Designing a minibinder against isopentenyl-diphosphate Delta-isomerase

The target is isopentenyl-diphosphate Delta-isomerase from Polyphaga.

Target sequence: MLSLNVRNVVKRTISRVLFSSATTSTKEAVKDPVQEASLKEKCFLVDEHDKIVGQASKKECHLVQENDYIPLHRAFSVFLFNKKGDLLLQKRSSHKLTYPDCYTNSCCSHPVANYEGEDEEEDAIGIKRAAQRRMNYELGIPKEQIPLEKLHYITRIWYKDTGNGKWGEHEIDYVLIFQDNVKIKPNSNEISAYSFVPREELDSYIPTLDGPLTPWFSII

Starting binder sequence: QRETREERRERREERARLLQPLLYLRDLVRRILAKAEKRSKRRDGRHRVFHIEDMADFLKFLERVSQ

Structure prediction before any mutation:
């Protein structure tokens, strides 16, 4: 039984780790060659039943076309928790094509045909491979700290957002949970900040952020 | 294929180990659903569209875990 203490509840300190960038995002976007190259990666197109029907480049999959058409493709969202149960949030870097400078959950990306076995469906193993690859690439977590059997597939969610009218998302999004203490060395091309947020402090933490949330968490 | 008795027990044990992350995720999903419903009723100009049935089913699953 939890008893209310007349002393104020001691809040855990949330350390927001920031990576210095002197460059602010501009309207005349300076094209980042690493991000430009990633636009050529081939996402898996799916129908409304999550059946693979083809492939298209990441660029094509995020372009908002006539009548708000965006090709439906597979994606994933990882929710990483440390052993204390705190959620890892990241801030997307200014270099990202979609939702630059936005805060989001631990890792969101796509399985792509450029890497072997990311379309494999049994036990969502293809998605788990893609998640391991992106957790390593974005957050610098060593792959030996991300065993595939600890990536827990929870559900799939159909999600669409027309974004800024030019770049948006239309996904069958696989939700994954991972819990362990991990070593984080973020890739500054992908991430400009991260923090571990206790469950009980999430509502008080979100208003302190110096940027908007992605549509998954957004209030926009 | 139908889930065996042993497979059912193993899934239940895995879910118990994941209880705290799943409760955290439930709280997040509750927020997302509340905002999505409000926006779909009041604004058509900015489009953030979730398939509401998928999210509602997900929330039901998460709430069963909390019992």
């Amino acid at each position: 039984m939890l008893s209310l203490n007349v002393r104020n509840v001691v809040k855990r300190t949330i350390s927001r780790v920031l990576f210095s960038s002197a460059t602010t995002s501009t309207k005349e976007a300076v094209k980042d060659p690493v991000q430009e190259a990633s636009l050529k990666e081939k996402c898996f197109l799916v129908d409304e039943h999550d059946k693979i029907v083809g492939q298209a480049s990441k660029k094509e999959c995020h372009l908002v076309q006539e009548n708000d058409y965006i090709p439906l493709h597979r994606a994933f969202s990882v929710f990483l928790f440390n052993k204390k149960g705190d959620l890892l949030l990241q801030k997307r870097s200014s270099h990202k094509l979609t939702y630059p400078d936005c805060y989001t959950n631990s890792c969101c990306s796509h399985p792509v045909a450029n890497y072997e076995g990311e379309d494999e469906e049994e036990d969502a193993i293809g998605i788990k491979r893609a998640a391991q690859r992106r957790m390593n690439y974005e957050l610098g977590i060593p792959k030996e700290q991300i065993p595939l059997e600890k990536l827990h597939y929870i559900t799939r969610i159909w999600y669409k957002d027309t974004g800024n009218g030019k770049w948006g998302e239309h996904e069958i999004d696989y939700v994954l949970i991972f819990q362990d203490n991990v070593k984080i060395k973020p890739n500054s091309n992908e991430i400009s900040a991260y923090s571990f947020v206790p469950r009980e402090e999430l509502d008080s933490y979100i208003p302190t952020l110096d940027g908007p949330l992605t549509p998954w968490f957004s209030i926009i | 294929q139908r889930e065996t008795r042993e497979e059912r027990r193993e899934r239940r044990e895995e879910r118990a180990r994941l209880l705290q992350p799943l409760l955290y995720l439930r709280d997040l999903v509750r927020r997302i659903l509340a905002k999505a419903e409000k926006r779909s009723k009041r604004r058509d100009g900015r489009h953030r569209v979730f398939h509401i049935e998928d999210m509602a089913d997900f929330l039901k699953f998460l709430e069963r875990v909390s019992q």

Every structure and binding effect described here is computed, and none has been measured.

Round 1. Q: What comes of methionine in place of the binder's Leu23, which grazes the target's Arg199, and phenylalanine in place of Arg31, which forms a salt bridge with the target's Asp203? A: Predicted binding holds level, so the starting design remains the incumbent, the best so far. Met23 rests against Arg199, and Phe31 against the target's Asp203 and Ile206. The added packing may offset the lost salt bridge.

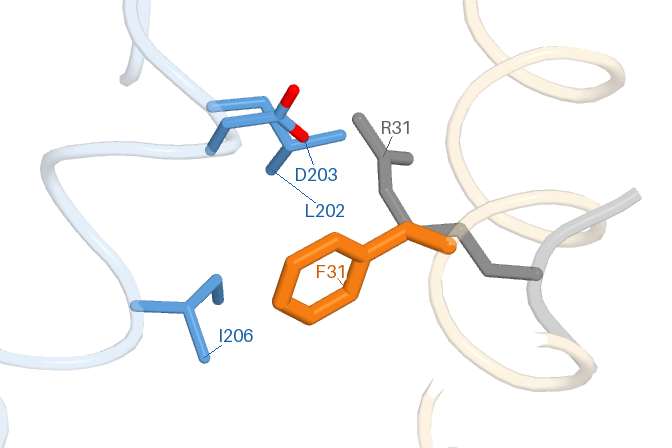
Phenylalanine in place of Arg31 near Leu202, Asp203 and Ile206, with the old side chain gray, the new one orange and target residues blue. The close-ups each come from a single predicted structure, whose polar contacts are dashed; only those that persist from model to model count as bonds in the text.

Round 2. Q: What about arginine in place of Leu25, glutamine in place of Asp27, phenylalanine in place of Arg31 and leucine in place of Met55? Leu25 touches the target's Phe79 and Ile177, Asp27 and Arg31 pair with its Arg199 and Asp203, and Met55 meets its Ile157. A: The set is expected to hurt. The binder cannot be placed reliably, perhaps because Arg25 brings charge to a hydrophobic patch.

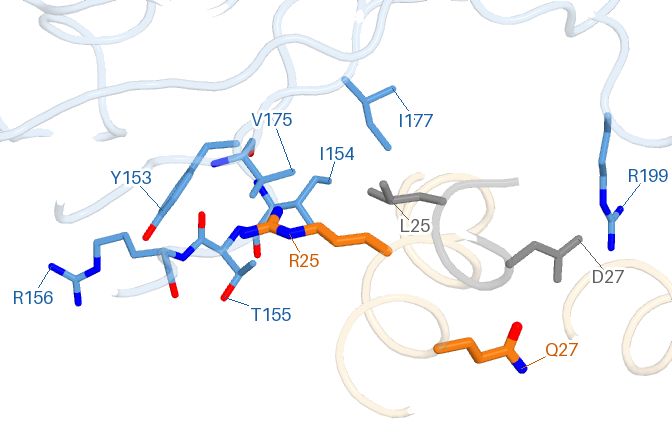
Arginine in place of Leu25 and glutamine in place of Asp27, overlaid on the earlier pose near the target's Ile154, Ile177 and Arg199.

Round 3. Q: How does the binder fare with histidine in place of Glu14, valine in place of Arg31, tyrosine in place of Arg39 and valine in place of Phe58? Glu14 hydrogen-bonds to the target's His152, Arg31 pairs with its Asp203, Arg39 has no stable partner, and Phe58 covers its Ile154, Thr155 and Ile157. A: These substitutions are expected to hurt, and leave the binding position uncertain. Valine suits helices poorly, so introducing two may contribute.

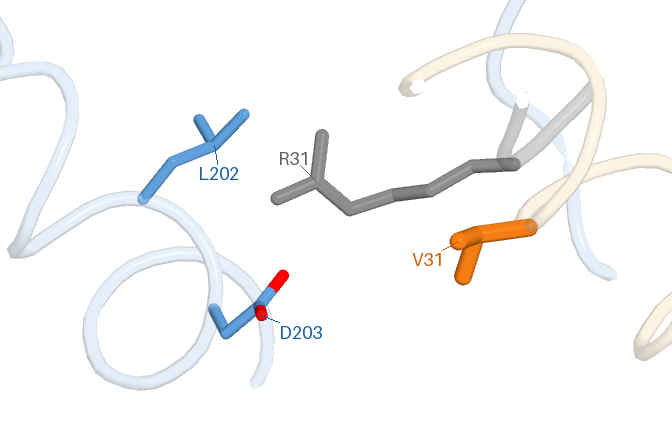
Valine in place of Arg31, overlaid on the earlier pose near the target's Leu202 and Asp203.

Round 4. Q: What follows from aspartate in place of Glu14, beside the target's His152, and histidine in place of Tyr24? Tyr24 lies against the target's Phe81, Leu87, Pro198 and Arg199 and hydrogen-bonds to its Val197 backbone. A: The pair is expected to hurt. No dependable pose emerges, possibly because histidine is too short and polar to do tyrosine's job.

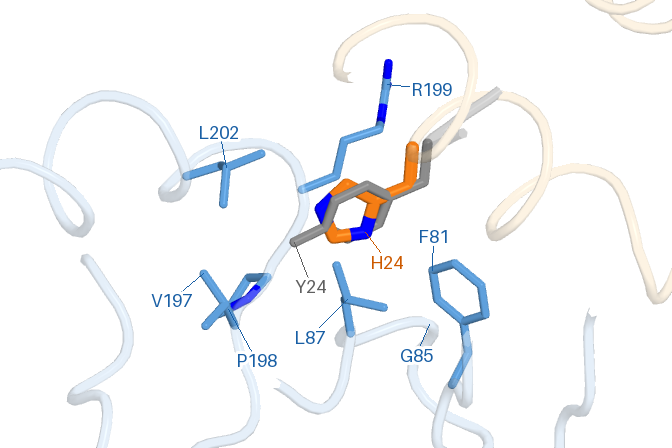
Histidine in place of Tyr24, with the target's Phe81, Leu87, Val197, Pro198 and Arg199.

Round 5. Q: What happens with tryptophan in place of Pro21, which touches the target's Phe81, Ile177 and Gln179, and tyrosine in place of Phe58, which covers its Ile154, Thr155 and Ile157? A: Little change in binding is expected, and the incumbent stays. The binder docks differently, with Trp21 taking roughly Tyr24's former site and Tyr58 keeping only Ile154. That site appears to welcome a large aromatic ring.

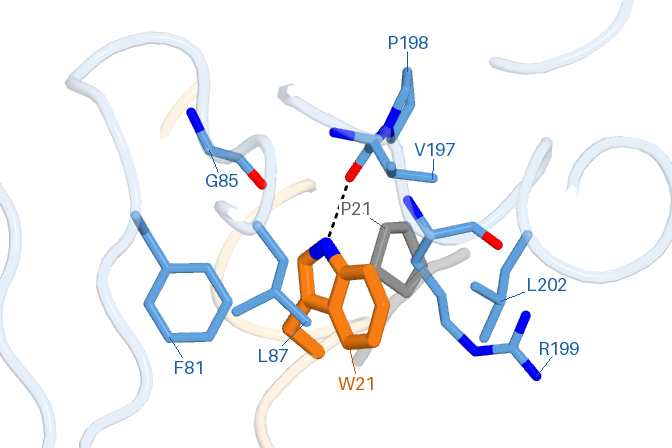
Tryptophan in place of Pro21 near the target's Phe81, Leu87 and Val197, with the old binder overlaid on the new pose.

Round 6. Q: With the same two residues and their contacts at stake, what about alanine in place of Pro21 and leucine in place of Phe58? A: This is expected to help greatly, and both substitutions enter the incumbent. Ala21 touches only the target's Phe81 and Leu58 only its Ile154, while the binder's Glu14 gains a salt bridge to the target's Lys150. Removing a proline may steady the first helix, though either substitution could be responsible.

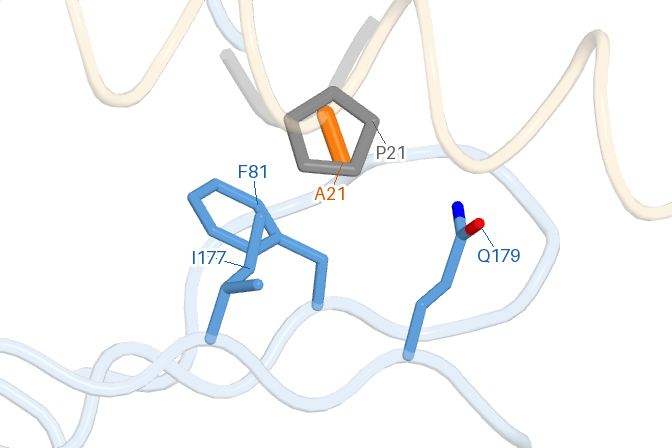
Alanine in place of Pro21, with the target's Phe81, Ile177 and Gln179.

Round 7. Q: What of valine in place of Glu14, now paired with the target's Lys150, and lysine in place of Phe50, which now lies against the target's Trp158 and shares a backbone hydrogen bond with it? A: The expected effect is neutral, and neither is kept. Val14 has no lasting contact, while Lys50 preserves both interactions with Trp158. The salt bridge seems dispensable, and backbone pairing can survive a different side chain.

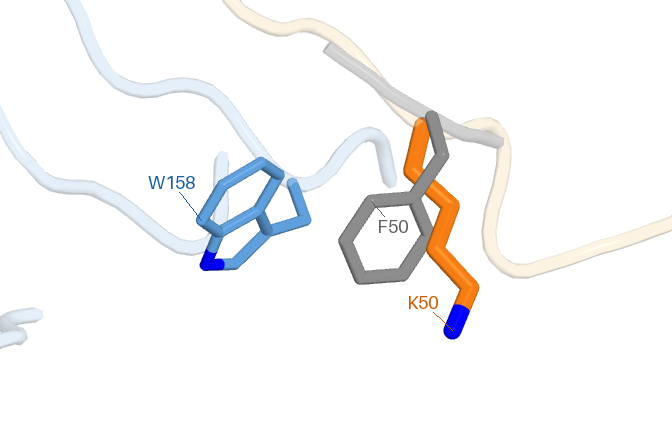
Lysine in place of Phe50, beside the target's Trp158.

Round 8. Q: What results from glutamate in place of Leu23, which skims the target's Arg199, and proline in place of Asp57, which has no steady target contact? A: The two are expected to help and are carried forward. Glu23 stays at the fringe of Arg199, but Pro57, in the second helix, settles against the target's Tyr153 and Ile154. Its nonpolar ring plausibly suits them better than a carboxylate.

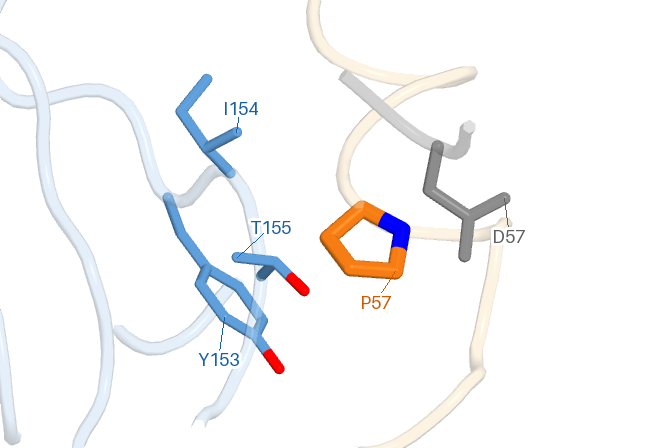
Proline in place of Asp57 near the target's Tyr153, Ile154 and Thr155, with the old binder overlaid on the new pose.

Round 9. Q: How about aspartate in place of Arg17 and glutamine in place of Pro57? Arg17 sits against the target's like-charged Lys83 and hydrogen-bonds through its backbone to the target's Gln179, while Pro57 has the packing just described. A: The combination is expected to hurt. Asp17 keeps only the Gln179 bond, and Gln57 merely brushes Ile154. Lost packing may outweigh any relief from charge repulsion.

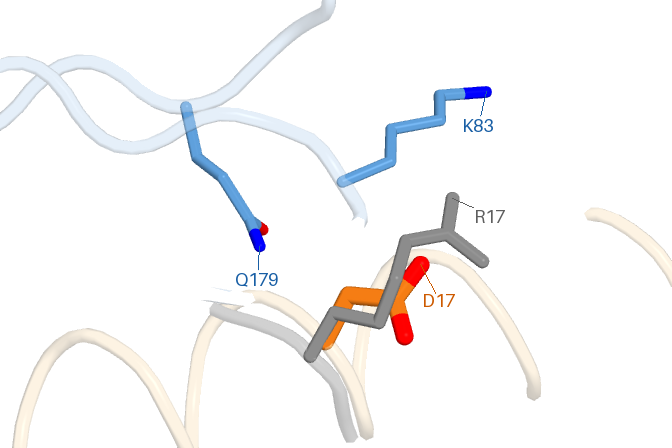
Aspartate in place of Arg17, with the target's Lys83 and Gln179.

Round 10. Q: What is the effect of lysine in place of both Arg31 and Arg46, isoleucine in place of Leu58 and glycine in place of Arg64? The arginines pair with the target's Asp203, Asp68 and Asp123 respectively, and Leu58 now only grazes its Ile154. A: Together they are expected to hurt. Lys31 keeps its salt bridge but drops a hydrogen bond to the target's Ile219 backbone, and Ile58 packs against Ile154. The other two salt bridges vanish, which may explain the decline, as may glycine loosening the helix.

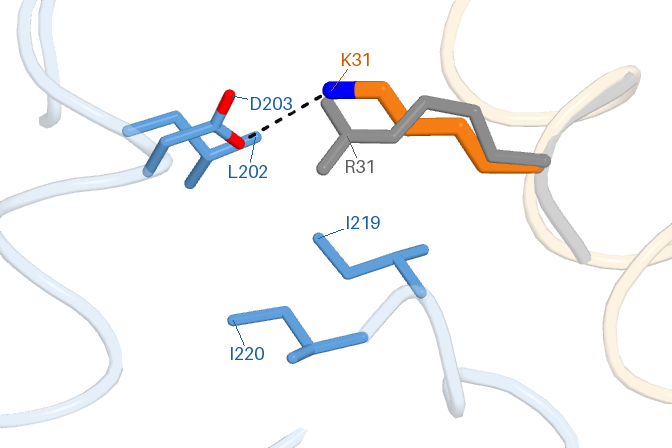
Lysine in place of Arg31, with the target's Leu202, Asp203, Ile219 and Ile220.

Round 11. Q: What about glutamine in place of Leu22, phenylalanine in place of Arg31, tyrosine in place of Phe50 and methionine in place of Arg64? In that order, the old residues touch the target's Ile154, Asp203 and Ile219, Trp158, and Asp123. A: This set is expected to hurt badly. The binder shifts, bringing Phe31 to the target's Trp216, Ile219 and Ile220 and Met64 to its His152. Tyr50 retains Trp158, but Gln22 loses contact. Since Phe31 is tolerated in round 1, losing hydrophobic Leu22 or charged Arg64 seems the likelier cause.

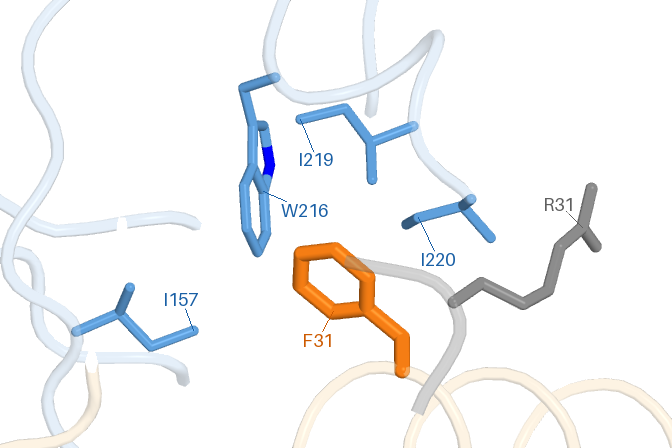
Phenylalanine in place of Arg31 near the target's Trp216, Ile219 and Ile220, with the old binder overlaid on the new pose.

Round 12. Q: How does the loop respond to aspartate in place of Arg46, which engages the target's Asp68 and Thr162, and lysine in place of His47, which hydrogen-bonds to its Asp161 and touches its Pro215? A: The changes are expected to hurt. Asp46 loses hold of the target, and Lys47 makes only faint contact with Lys160 through Thr162. The target's nearby aspartates probably repel the added negative charge.

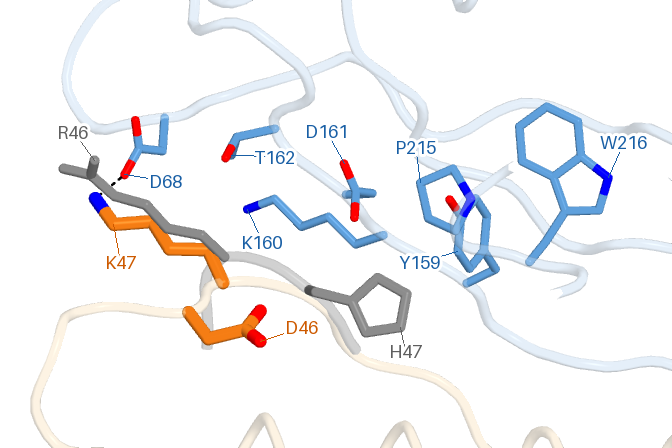
Aspartate in place of Arg46 and lysine in place of His47, near the target's Asp68, Asp161, Thr162 and Pro215.

Round 13. Q: What comes of leucine in place of Tyr24, still beside the target's Phe81, Leu87 and Val197 through Arg199, and threonine in place of Leu58, at the edge of its Ile154? A: They are expected to hurt severely, with no trustworthy pose remaining. As in round 4, this suggests that Tyr24's ring and hydroxyl matter, although threonine may also weaken the second helix.

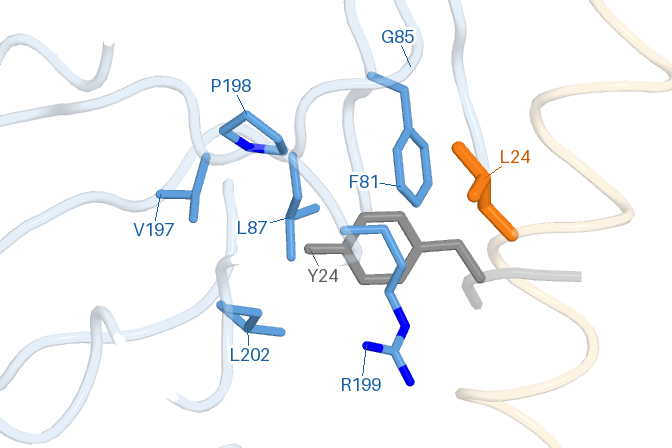
Leucine in place of Tyr24, with the target's Phe81, Leu87, Val197, Pro198 and Arg199.

Round 14. Q: What happens with lysine in place of His47, phenylalanine in place of Arg48, isoleucine in place of Phe50 and arginine in place of His51? His47 meets the target's Asp161 and Pro215, Arg48 and Phe50 pair with its Lys160 and Trp158 backbones, and His51 hydrogen-bonds to its Thr155. A: The group is expected to help, and all four join the incumbent. The binder's strand slips by one residue, so Lys47 pairs with the target's Thr162 backbone and Arg51 with Trp158. Phe48 packs against the target's Tyr159, Asp161 and Pro215, and Ile50 against Tyr159. This nonpolar cover may explain the gain, though no substitution is tested alone.

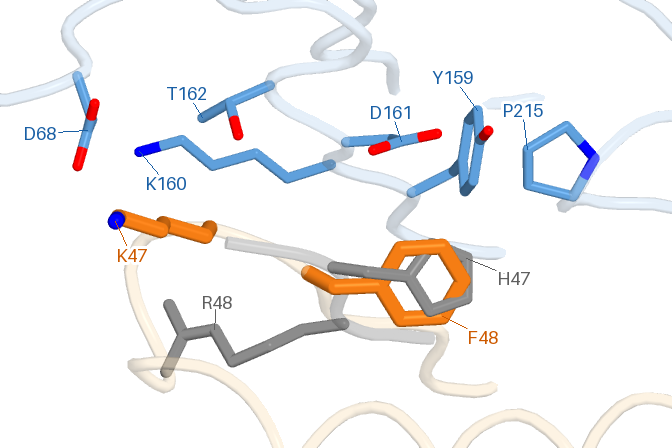
Lysine in place of His47 and phenylalanine in place of Arg48 near the target's Tyr159, Thr162 and Pro215, with the old binder overlaid on the new pose.

Round 15. Q: What about isoleucine in place of Leu28, which touches the target's Phe79, Phe217 and Ile219, and leucine in place of Val29, which has no stable target partner? A: Expected binding is essentially unchanged, so the incumbent stands. Ile28 retains both phenylalanines but loses Ile219, and Leu29 just reaches the target's Ile157. These similar hydrophobic side chains appear to serve about equally well.

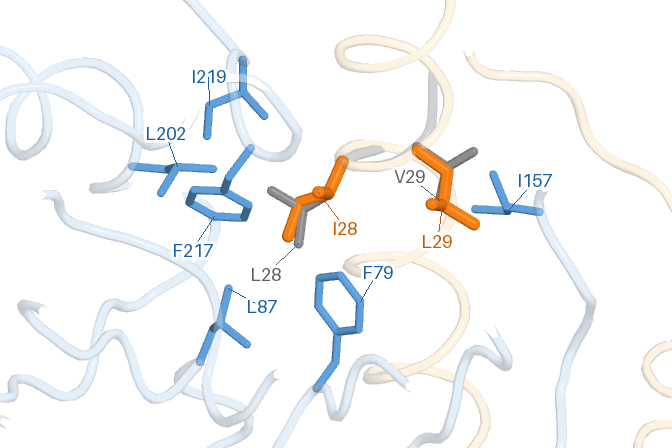
Isoleucine in place of Leu28 and leucine in place of Val29, near the target's Phe79, Ile157, Phe217 and Ile219.

The best design is that of round 14, which also carries the substitutions of rounds 6 and 8. It has a confidently modelled interface and is predicted to bind far better than the start.

Final binder sequence: QRETREERRERREERARLLQALEYLRDLVRRILAKAEKRSKRRDGRKFVIRIEDMAPLLKFLERVSQ

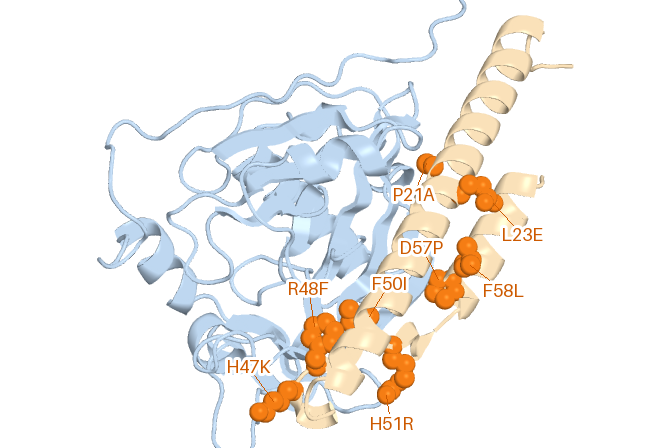
The final complex, with the target pale blue, the binder pale orange and side chains that differ from the start as orange spheres.

Q: What does this target want from a binder? A: The predictions favor a first helix with alanine at 21 and hydrophobic residues at 22, 25 and 28, facing the target's Phe79, Phe81, Ile154, Ile177 and Phe217. Tyrosine at 24 fills the site beside the target's Leu87 and bonds to its Val197 backbone, with the binder's Asp27 and Arg31 forming salt bridges alongside. A binder strand pairs with the target's backbone from Arg156 to Lys160, best with nonpolar side chains at 48 and 50 over Tyr159 and positive charge in the preceding loop. In the second helix, proline at 57 and leucine at 58 cover the target's Ile154.

Designs are predicted to fare worse when they replace Tyr24 or Arg64, put polar residues at 22 or 25, put an acid at 46, or use valine, isoleucine or threonine at 58. Each of these comes with other substitutions, so the individual warnings remain inferences.